A phenylalanine sat beside an aspartate in a loop of the target, the endoribonuclease YoeB from Lachnospiraceae, facing the heavy-chain CDR3 of an antibody Fv. No experimental measurements were used, so all structures and binding effects are computational predictions.

Target sequence: MRNLMWQSDAWQEYLEFQSNKTMLKRINLLLKDVMRNGYDASYGKVELLKGDFTGYASIRIDQKNRIIFEADESMVVVIQCGNHYKDH

Starting antibody: VH: EVQLVESGGGLVRPGRSLRLSCTVSGFDFSYDHMSWVRQAPGKGLEWISFIRTKMSGGTKEYAASVKGRFTISRDDSKNIAYLQMNSLKTEDTAVYYCTRTIIKVSEDSGEKILDVWGQGTTVTVSS VL: DIQMTQSPSSLSASVGDRVTITCRTSQDIDTRLAWYQQKPGKAPKLLIFDSSSLQTGVPSRFSGSGSGTVFTLTISSLQPEDFAAYYCQQSDGGTLTFGQGTRLEIK

The two are predicted to dock like this:
């Protein structure tokens, strides 16, 4: 199982879910799967990003919310956790 | 606290080379992307180069003004990023900053932002 | 590259004034614009990203708005420490470009 690292902004986004038990449980399940399986995680439709974002992956929490991460054999680094970058 | 310290600046004649170093402390550099930004005397900011983490593929980008002459690199075991500057011109005279680059991804696209900066090192290219 | 044009190039204002700086882009970048403050002799400091998102530790008197090709930075009640140069920055075209800067002088 890989270690889990949070970029500071991603950690703040994750903390915003503490009052939403259903969403928090889903997020924690997805993170556990990513920590075990990396890009091969199956619970949330892992999608590899392209172009300037090659090396990052998206995993779906729900219709609006994603976890954006990168992984190797020892580490998962979460760079975003929640709503995609600001709805406008 | 995260700190970035640039070194290796100085006075050099046109056509010569310099290597700048950016020493990182207060965090594990291997998980951060890095950019170099320069500022000519009395002028604005110019981004010049970007390097991704090895985890993200280690890819490099350059501004057109320096492409082919400058090379960005990183040594994660030493927490150092480098900028090798070859074929220096007088218009390369500037303060050079290293910066931590955060990639923000959205469904439509993403952006790069520069959230931590060093204090800069001065490069003067003069005959 | 996407061209970035700031206006005004410089301005003077008094403590307590509301100040607005404009950044125009040569093509639509949605909301992917950041603002930086640079005090004399210092490194730049990130203020705002994604057009309107305030960076941690930045005073709430700073705000940003805009989308597409026109963006604004507003200081709602100018303080003496806000004397600085201000730069907009985009990265939508795969490279990063800055505006030419706006110098804010405090009367």

Residues are numbered sequentially along each chain. Each variant was compared with the parent sequence, meaning the best design up to that point.

After mutation of heavy-chain Val105 to Met, the predicted affinity was lower. The valine, in CDR3, had packed against target Leu49, Phe53 and Ile68, with a backbone hydrogen bond to Gln80. Methionine could not be placed with confidence, so a poor fit of its longer, flexible side chain was only an inference. Valine stayed.

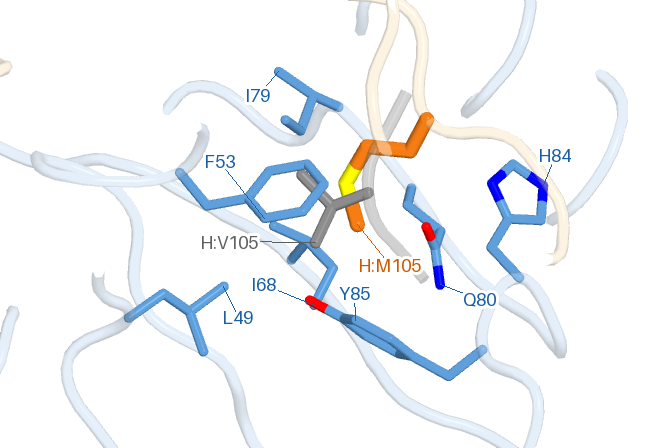
Heavy-chain Val105 (gray) to Met (orange), with target residues in blue, including Leu49, Phe53, Ile68 and Gln80. These views use one predicted model apiece and draw its polar contacts as dashes; the text follows the consensus of the predictions, so the two can differ.

Computed binding for heavy-chain Ile102 to Lys seemed stronger than for the parent sequence. This CDR3 isoleucine had grazed target Gln7, and lysine grazed both Gln7 and Asp9, while heavy-chain Val105 lost its packing on target Phe53. A positive charge may have suited the nearby aspartate, though no salt bridge appeared. The mutation was kept.

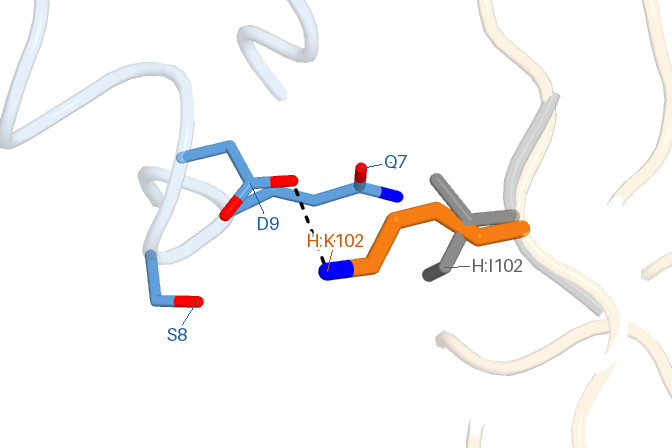
Heavy-chain Ile102 to Lys beside target Gln7, Ser8 and Asp9.

With heavy-chain Val105 to Gln and Ser109 to Ile applied, modelled binding was greatly reduced. Val105 had rested on target Leu49 and Ile68, and Ser109 had brushed Phe53. Neither replacement had a reliable position. A polar amide in a hydrophobic patch was a plausible cause, but the two effects could not be separated. Both were discarded.

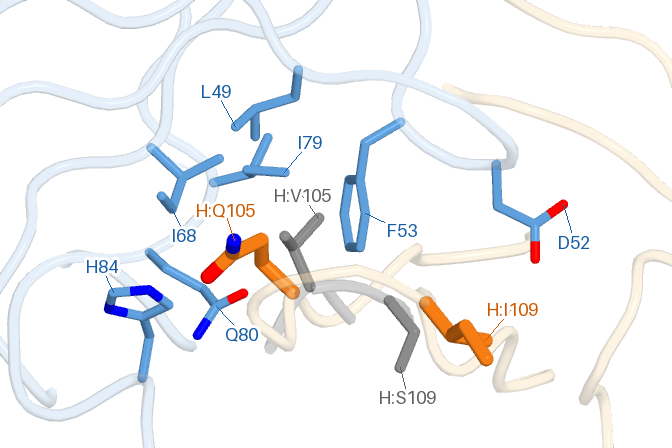
Heavy-chain Val105 to Gln and Ser109 to Ile near target Leu49, Phe53 and Ile68.

As I read the prediction, light-chain Gly93 to Tyr made little difference to binding. The CDR3 glycine had just reached target Asp52, whereas tyrosine found no lasting contact. Heavy-chain Arg52 gained packing on that aspartate, but the parent sequence stood.

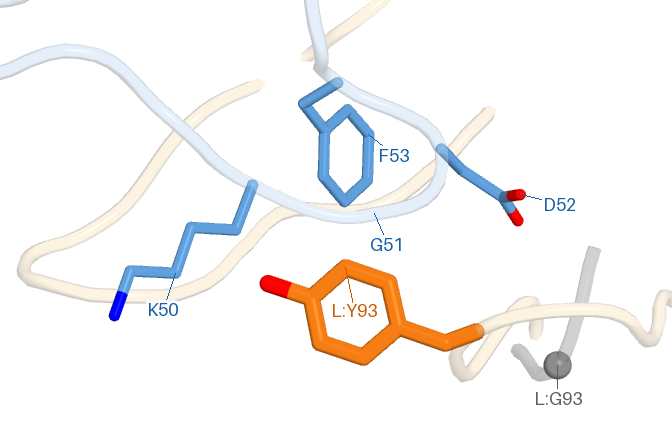
Light-chain Gly93 to Tyr near target Lys50, Gly51, Asp52 and Phe53.

After heavy-chain Ile103 to Val and Val105 to Ile, the computed affinity was higher. Val103 preserved the packing on target Phe53 and Tyr56. Ile105 held Leu49, Ile68 and the Gln80 hydrogen bond and regained Phe53, while heavy-chain Ser106 gained a hydrogen bond to the backbone of target His84. Isoleucine, branched near the backbone like valine and unlike methionine or glutamine, may have filled the patch better, although neither mutation was tested alone. Both were carried forward.

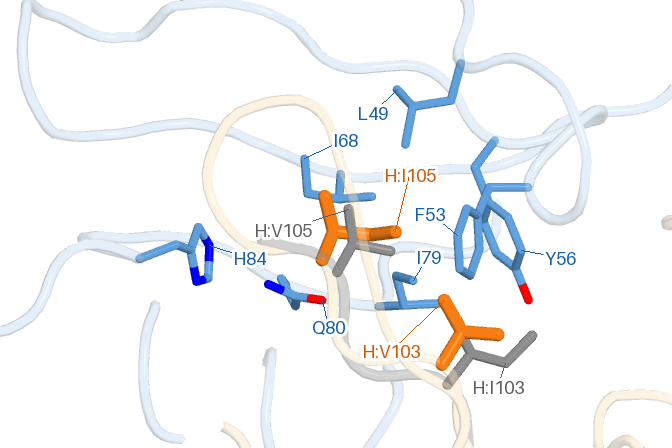
Heavy-chain Ile103 to Val and Val105 to Ile with target Leu49, Phe53, Tyr56 and Ile68.

Predicted binding for heavy-chain Tyr31 to Arg, Glu107 to Ala and Asp108 to Thr seemed weaker than for the parent sequence. In CDR1, arginine lay on target Met5 and Val77, as tyrosine had. Ala107 gave up packing on target Tyr85 and only skimmed Arg66, and position 108 had no stable contact either way. Heavy-chain Met55 also lost target Met75. A charge on that hydrophobic surface may have been costly, but no single cause was isolated. The set was dropped.

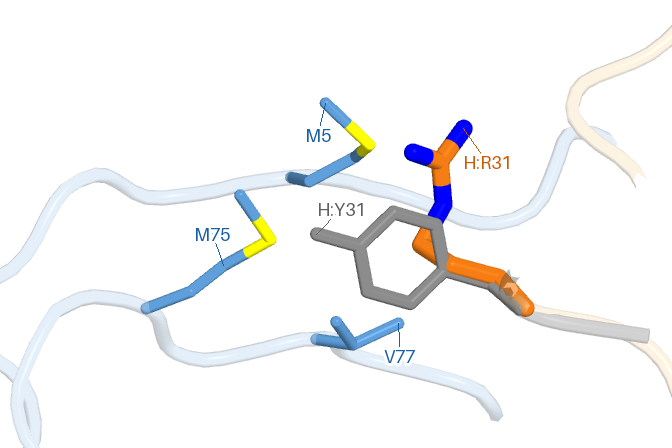
Heavy-chain Tyr31 to Arg beside target Met5, Met75 and Val77.

With heavy-chain Asp28 to Met applied, binding was expected to be maintained. The CDR1 methionine packed on target Met5, which aspartate had scarcely reached, but heavy-chain Met55 lost target Ala71. The two changes perhaps cancelled, and Asp28 remained.

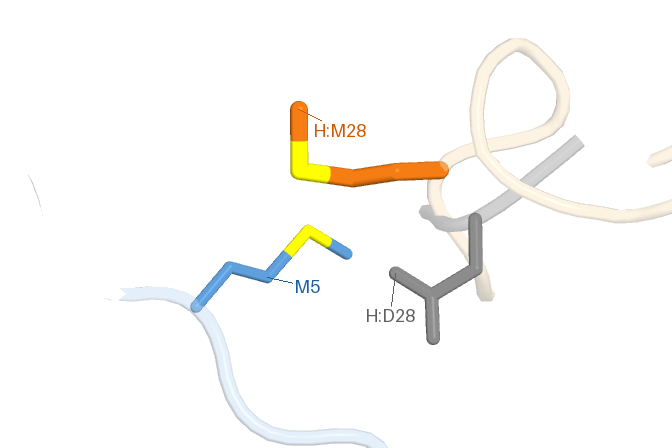
Heavy-chain Asp28 to Met beside target Met5.

The way I saw it, heavy-chain Glu111 to Gln was a predicted gain for binding. Both side chains made only glancing contact with target Phe53 from CDR3. A negative charge was removed, but the contacts did not explain the result. Gln111 entered the parent sequence.

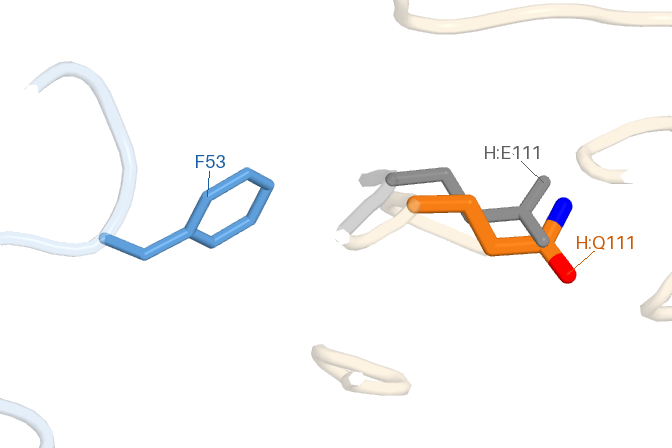
Heavy-chain Glu111 to Gln near target Phe53.

After heavy-chain Lys112 to Phe, the modelled affinity was higher. This CDR3 lysine had formed a salt bridge with target Asp52, and phenylalanine instead packed on both Asp52 and Phe53. Exposed salt bridges compete with water, so covering the target's aromatic ring was plausibly worth more. Phe112 was retained.

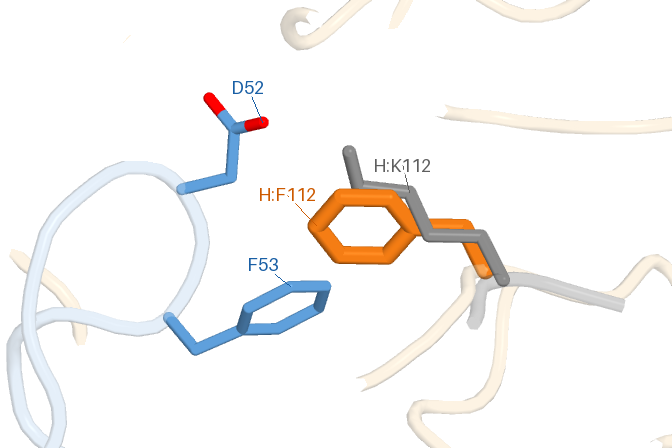
Heavy-chain Lys112 to Phe with target Asp52 and Phe53.

Computed binding for heavy-chain Ser106 to Thr seemed level with the parent sequence. Serine's hydrogen bond to the backbone of target His84 gave way to a faint touch, and light-chain Asp50 lost a salt bridge with target Lys86. Neither bond appeared decisive. Serine stayed.

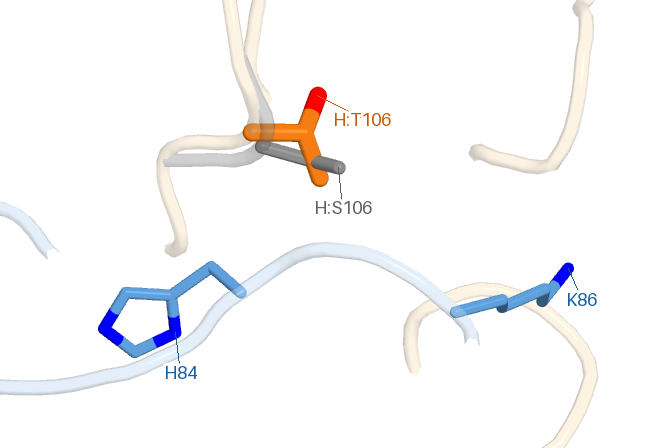
Heavy-chain Ser106 to Thr near target His84 and Lys86.

With heavy-chain Ser109 to Gly and light-chain Asp92 to Thr applied, predicted binding was about the same. Position 109 still brushed target Phe53. Thr92, in the light-chain CDR3, grazed target Asp52, where aspartate had lacked a steady partner. The salt bridge from light-chain Asp50 to target Lys86 again disappeared. Neither mutation was kept.

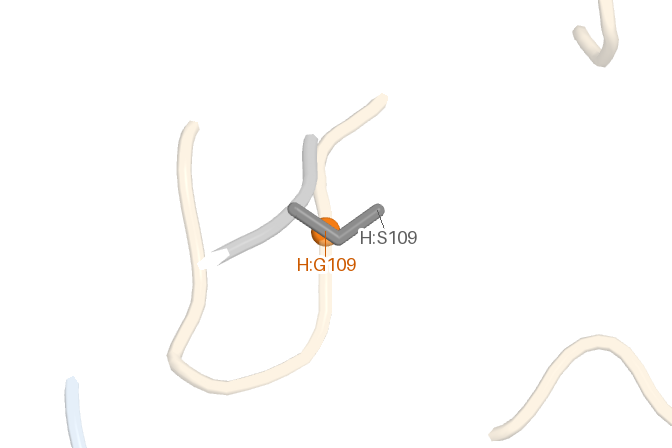
Heavy-chain Ser109 to Gly, with no target residue close enough to be drawn.

I read heavy-chain Ser56 to Lys and Glu107 to Gly, together with light-chain Gly93 to Lys, as a computed gain for binding. In CDR2, Lys56 replaced a hydrogen bond to target Glu70 with a salt bridge and packed on Gly55 and Tyr56. Lys93 went beyond glycine's slight contact with target Asp52 to make a backbone hydrogen bond.

There were also costs. Gly107 gave up hydrogen bonds to target His84 and His88 and most of the contact with Tyr85. Heavy-chain Arg52 lost its bond to the target Asp52 backbone, and heavy-chain Met55 lost target Ala71. Added positive charge near acidic residues may have outweighed these losses, though credit could not be divided. All three mutations were carried forward.

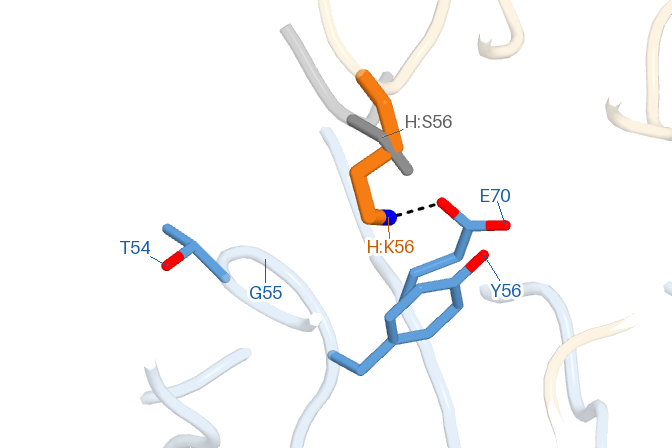
Heavy-chain Ser56 to Lys with target Thr54, Gly55, Tyr56 and Glu70.

After light-chain Asp92 to Arg, the expected affinity was essentially unchanged. Both residues only skirted target Asp52, and reversing the charge produced no salt bridge. The parent sequence stood.

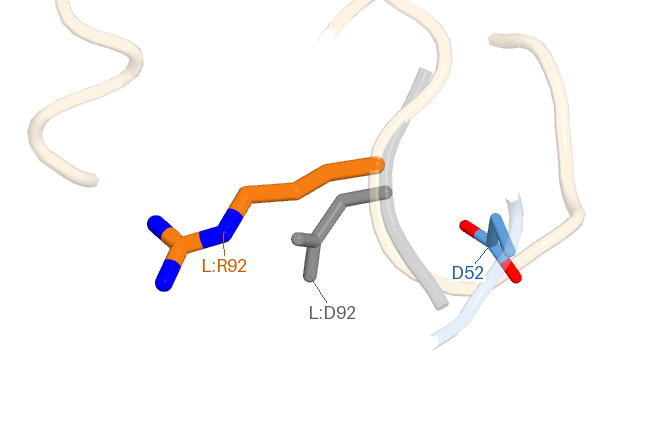
Light-chain Asp92 to Arg near target Asp52.

Modelled binding for light-chain Asp50 to Gly and Ser52 to Tyr seemed on a par with the parent sequence. In CDR2, Gly50 lost the aspartate's packing on target Lys86, while Tyr52 exchanged a slight touch of Lys86 for packing on His88. This looked like an even trade, and it was not adopted.

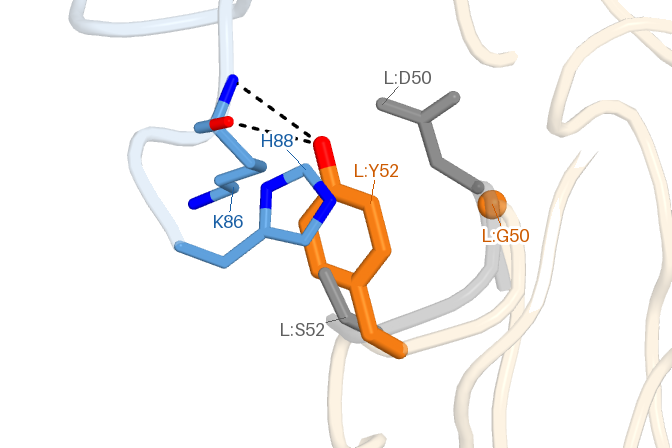
Light-chain Asp50 to Gly and Ser52 to Tyr near target Lys86 and His88.

With heavy-chain Gln111 to Glu and light-chain Lys93 to Asn applied, binding was predicted to hold steady. Glu111 still grazed target Phe53, and Asn93 kept the backbone hydrogen bond to target Asp52, so that bond did not require lysine. Light-chain Ser53 lost a hydrogen bond to target Lys86. Restoring glutamate at no evident cost left the earlier benefit of Gln111 looking dependent on context. Neither mutation was kept.

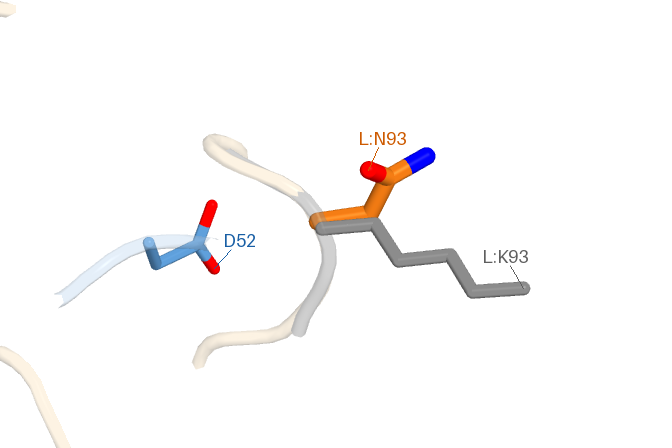
Light-chain Lys93 to Asn beside target Asp52.

To my eye, light-chain Ser52 to Glu and Asp92 to Thr were a non-event for computed binding. Glu52 turned a marginal contact with target Lys86 into a salt bridge, and position 92 went on grazing target Asp52. Pairing with this loop lysine apparently counted for little, and the parent sequence stayed.

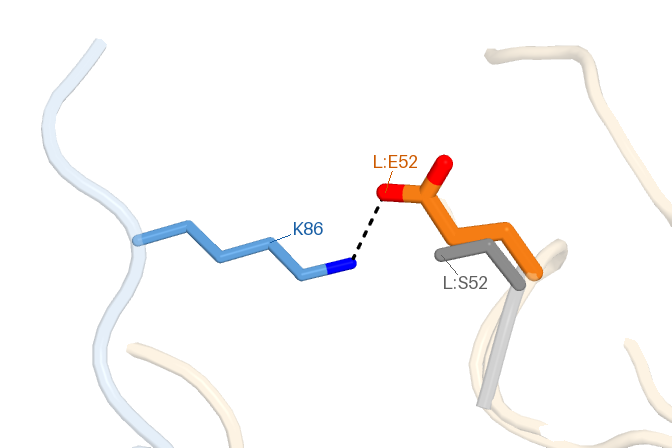
Light-chain Ser52 to Glu beside target Lys86.

The best design overall carried heavy-chain Lys56, Lys102, Val103, Ile105, Gly107, Gln111 and Phe112, plus light-chain Lys93. It was predicted to bind far better than the starting antibody, with a confidently modelled interface.

Final antibody: VH: EVQLVESGGGLVRPGRSLRLSCTVSGFDFSYDHMSWVRQAPGKGLEWISFIRTKMKGGTKEYAASVKGRFTISRDDSKNIAYLQMNSLKTEDTAVYYCTRTKVKISGDSGQFILDVWGQGTTVTVSS VL: DIQMTQSPSSLSASVGDRVTITCRTSQDIDTRLAWYQQKPGKAPKLLIFDSSSLQTGVPSRFSGSGSGTVFTLTISSLQPEDFAAYYCQQSDKGTLTFGQGTRLEIK

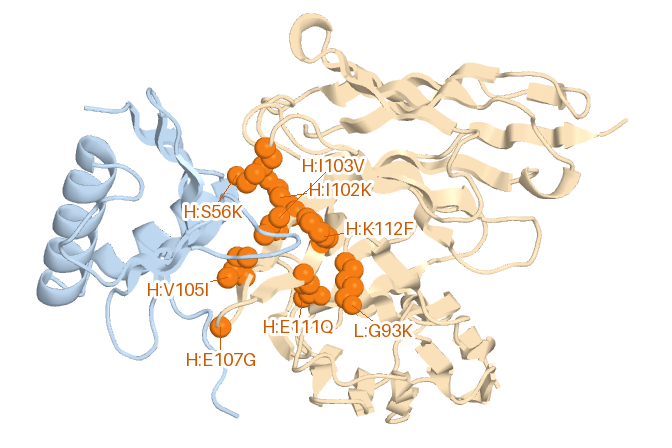
The final complex, with the target pale blue, the antibody pale orange and side chains that differ from the start as orange spheres.

The predictions favored a hydrophobic heavy-chain CDR3 gathered around target Phe53. That meant a branched aliphatic residue at 105 against target Leu49, Phe53 and Ile68, another at 103 against Phe53, Tyr56 and Ile79, and an aromatic ring at 112. Heavy-chain Tyr31 and Met55 covered the neighboring surface of target Met5, Met75 and Val77.

Around this core, the models favored heavy-chain lysines, with Lys56 at target Glu70, Lys102 hydrogen-bonded to Gln7, and the original Lys104 paired with Asp9. Backbone hydrogen bonds from heavy-chain 105 to target Gln80 and from light-chain 93 and 94 to target Asp52 supported the arrangement.

The predictions argued against methionine at heavy-chain 105 and, less certainly because other mutations came with them, against glutamine there or arginine at heavy-chain 31. Changes at light-chain 92 or around target Lys86 brought no clear predicted benefit.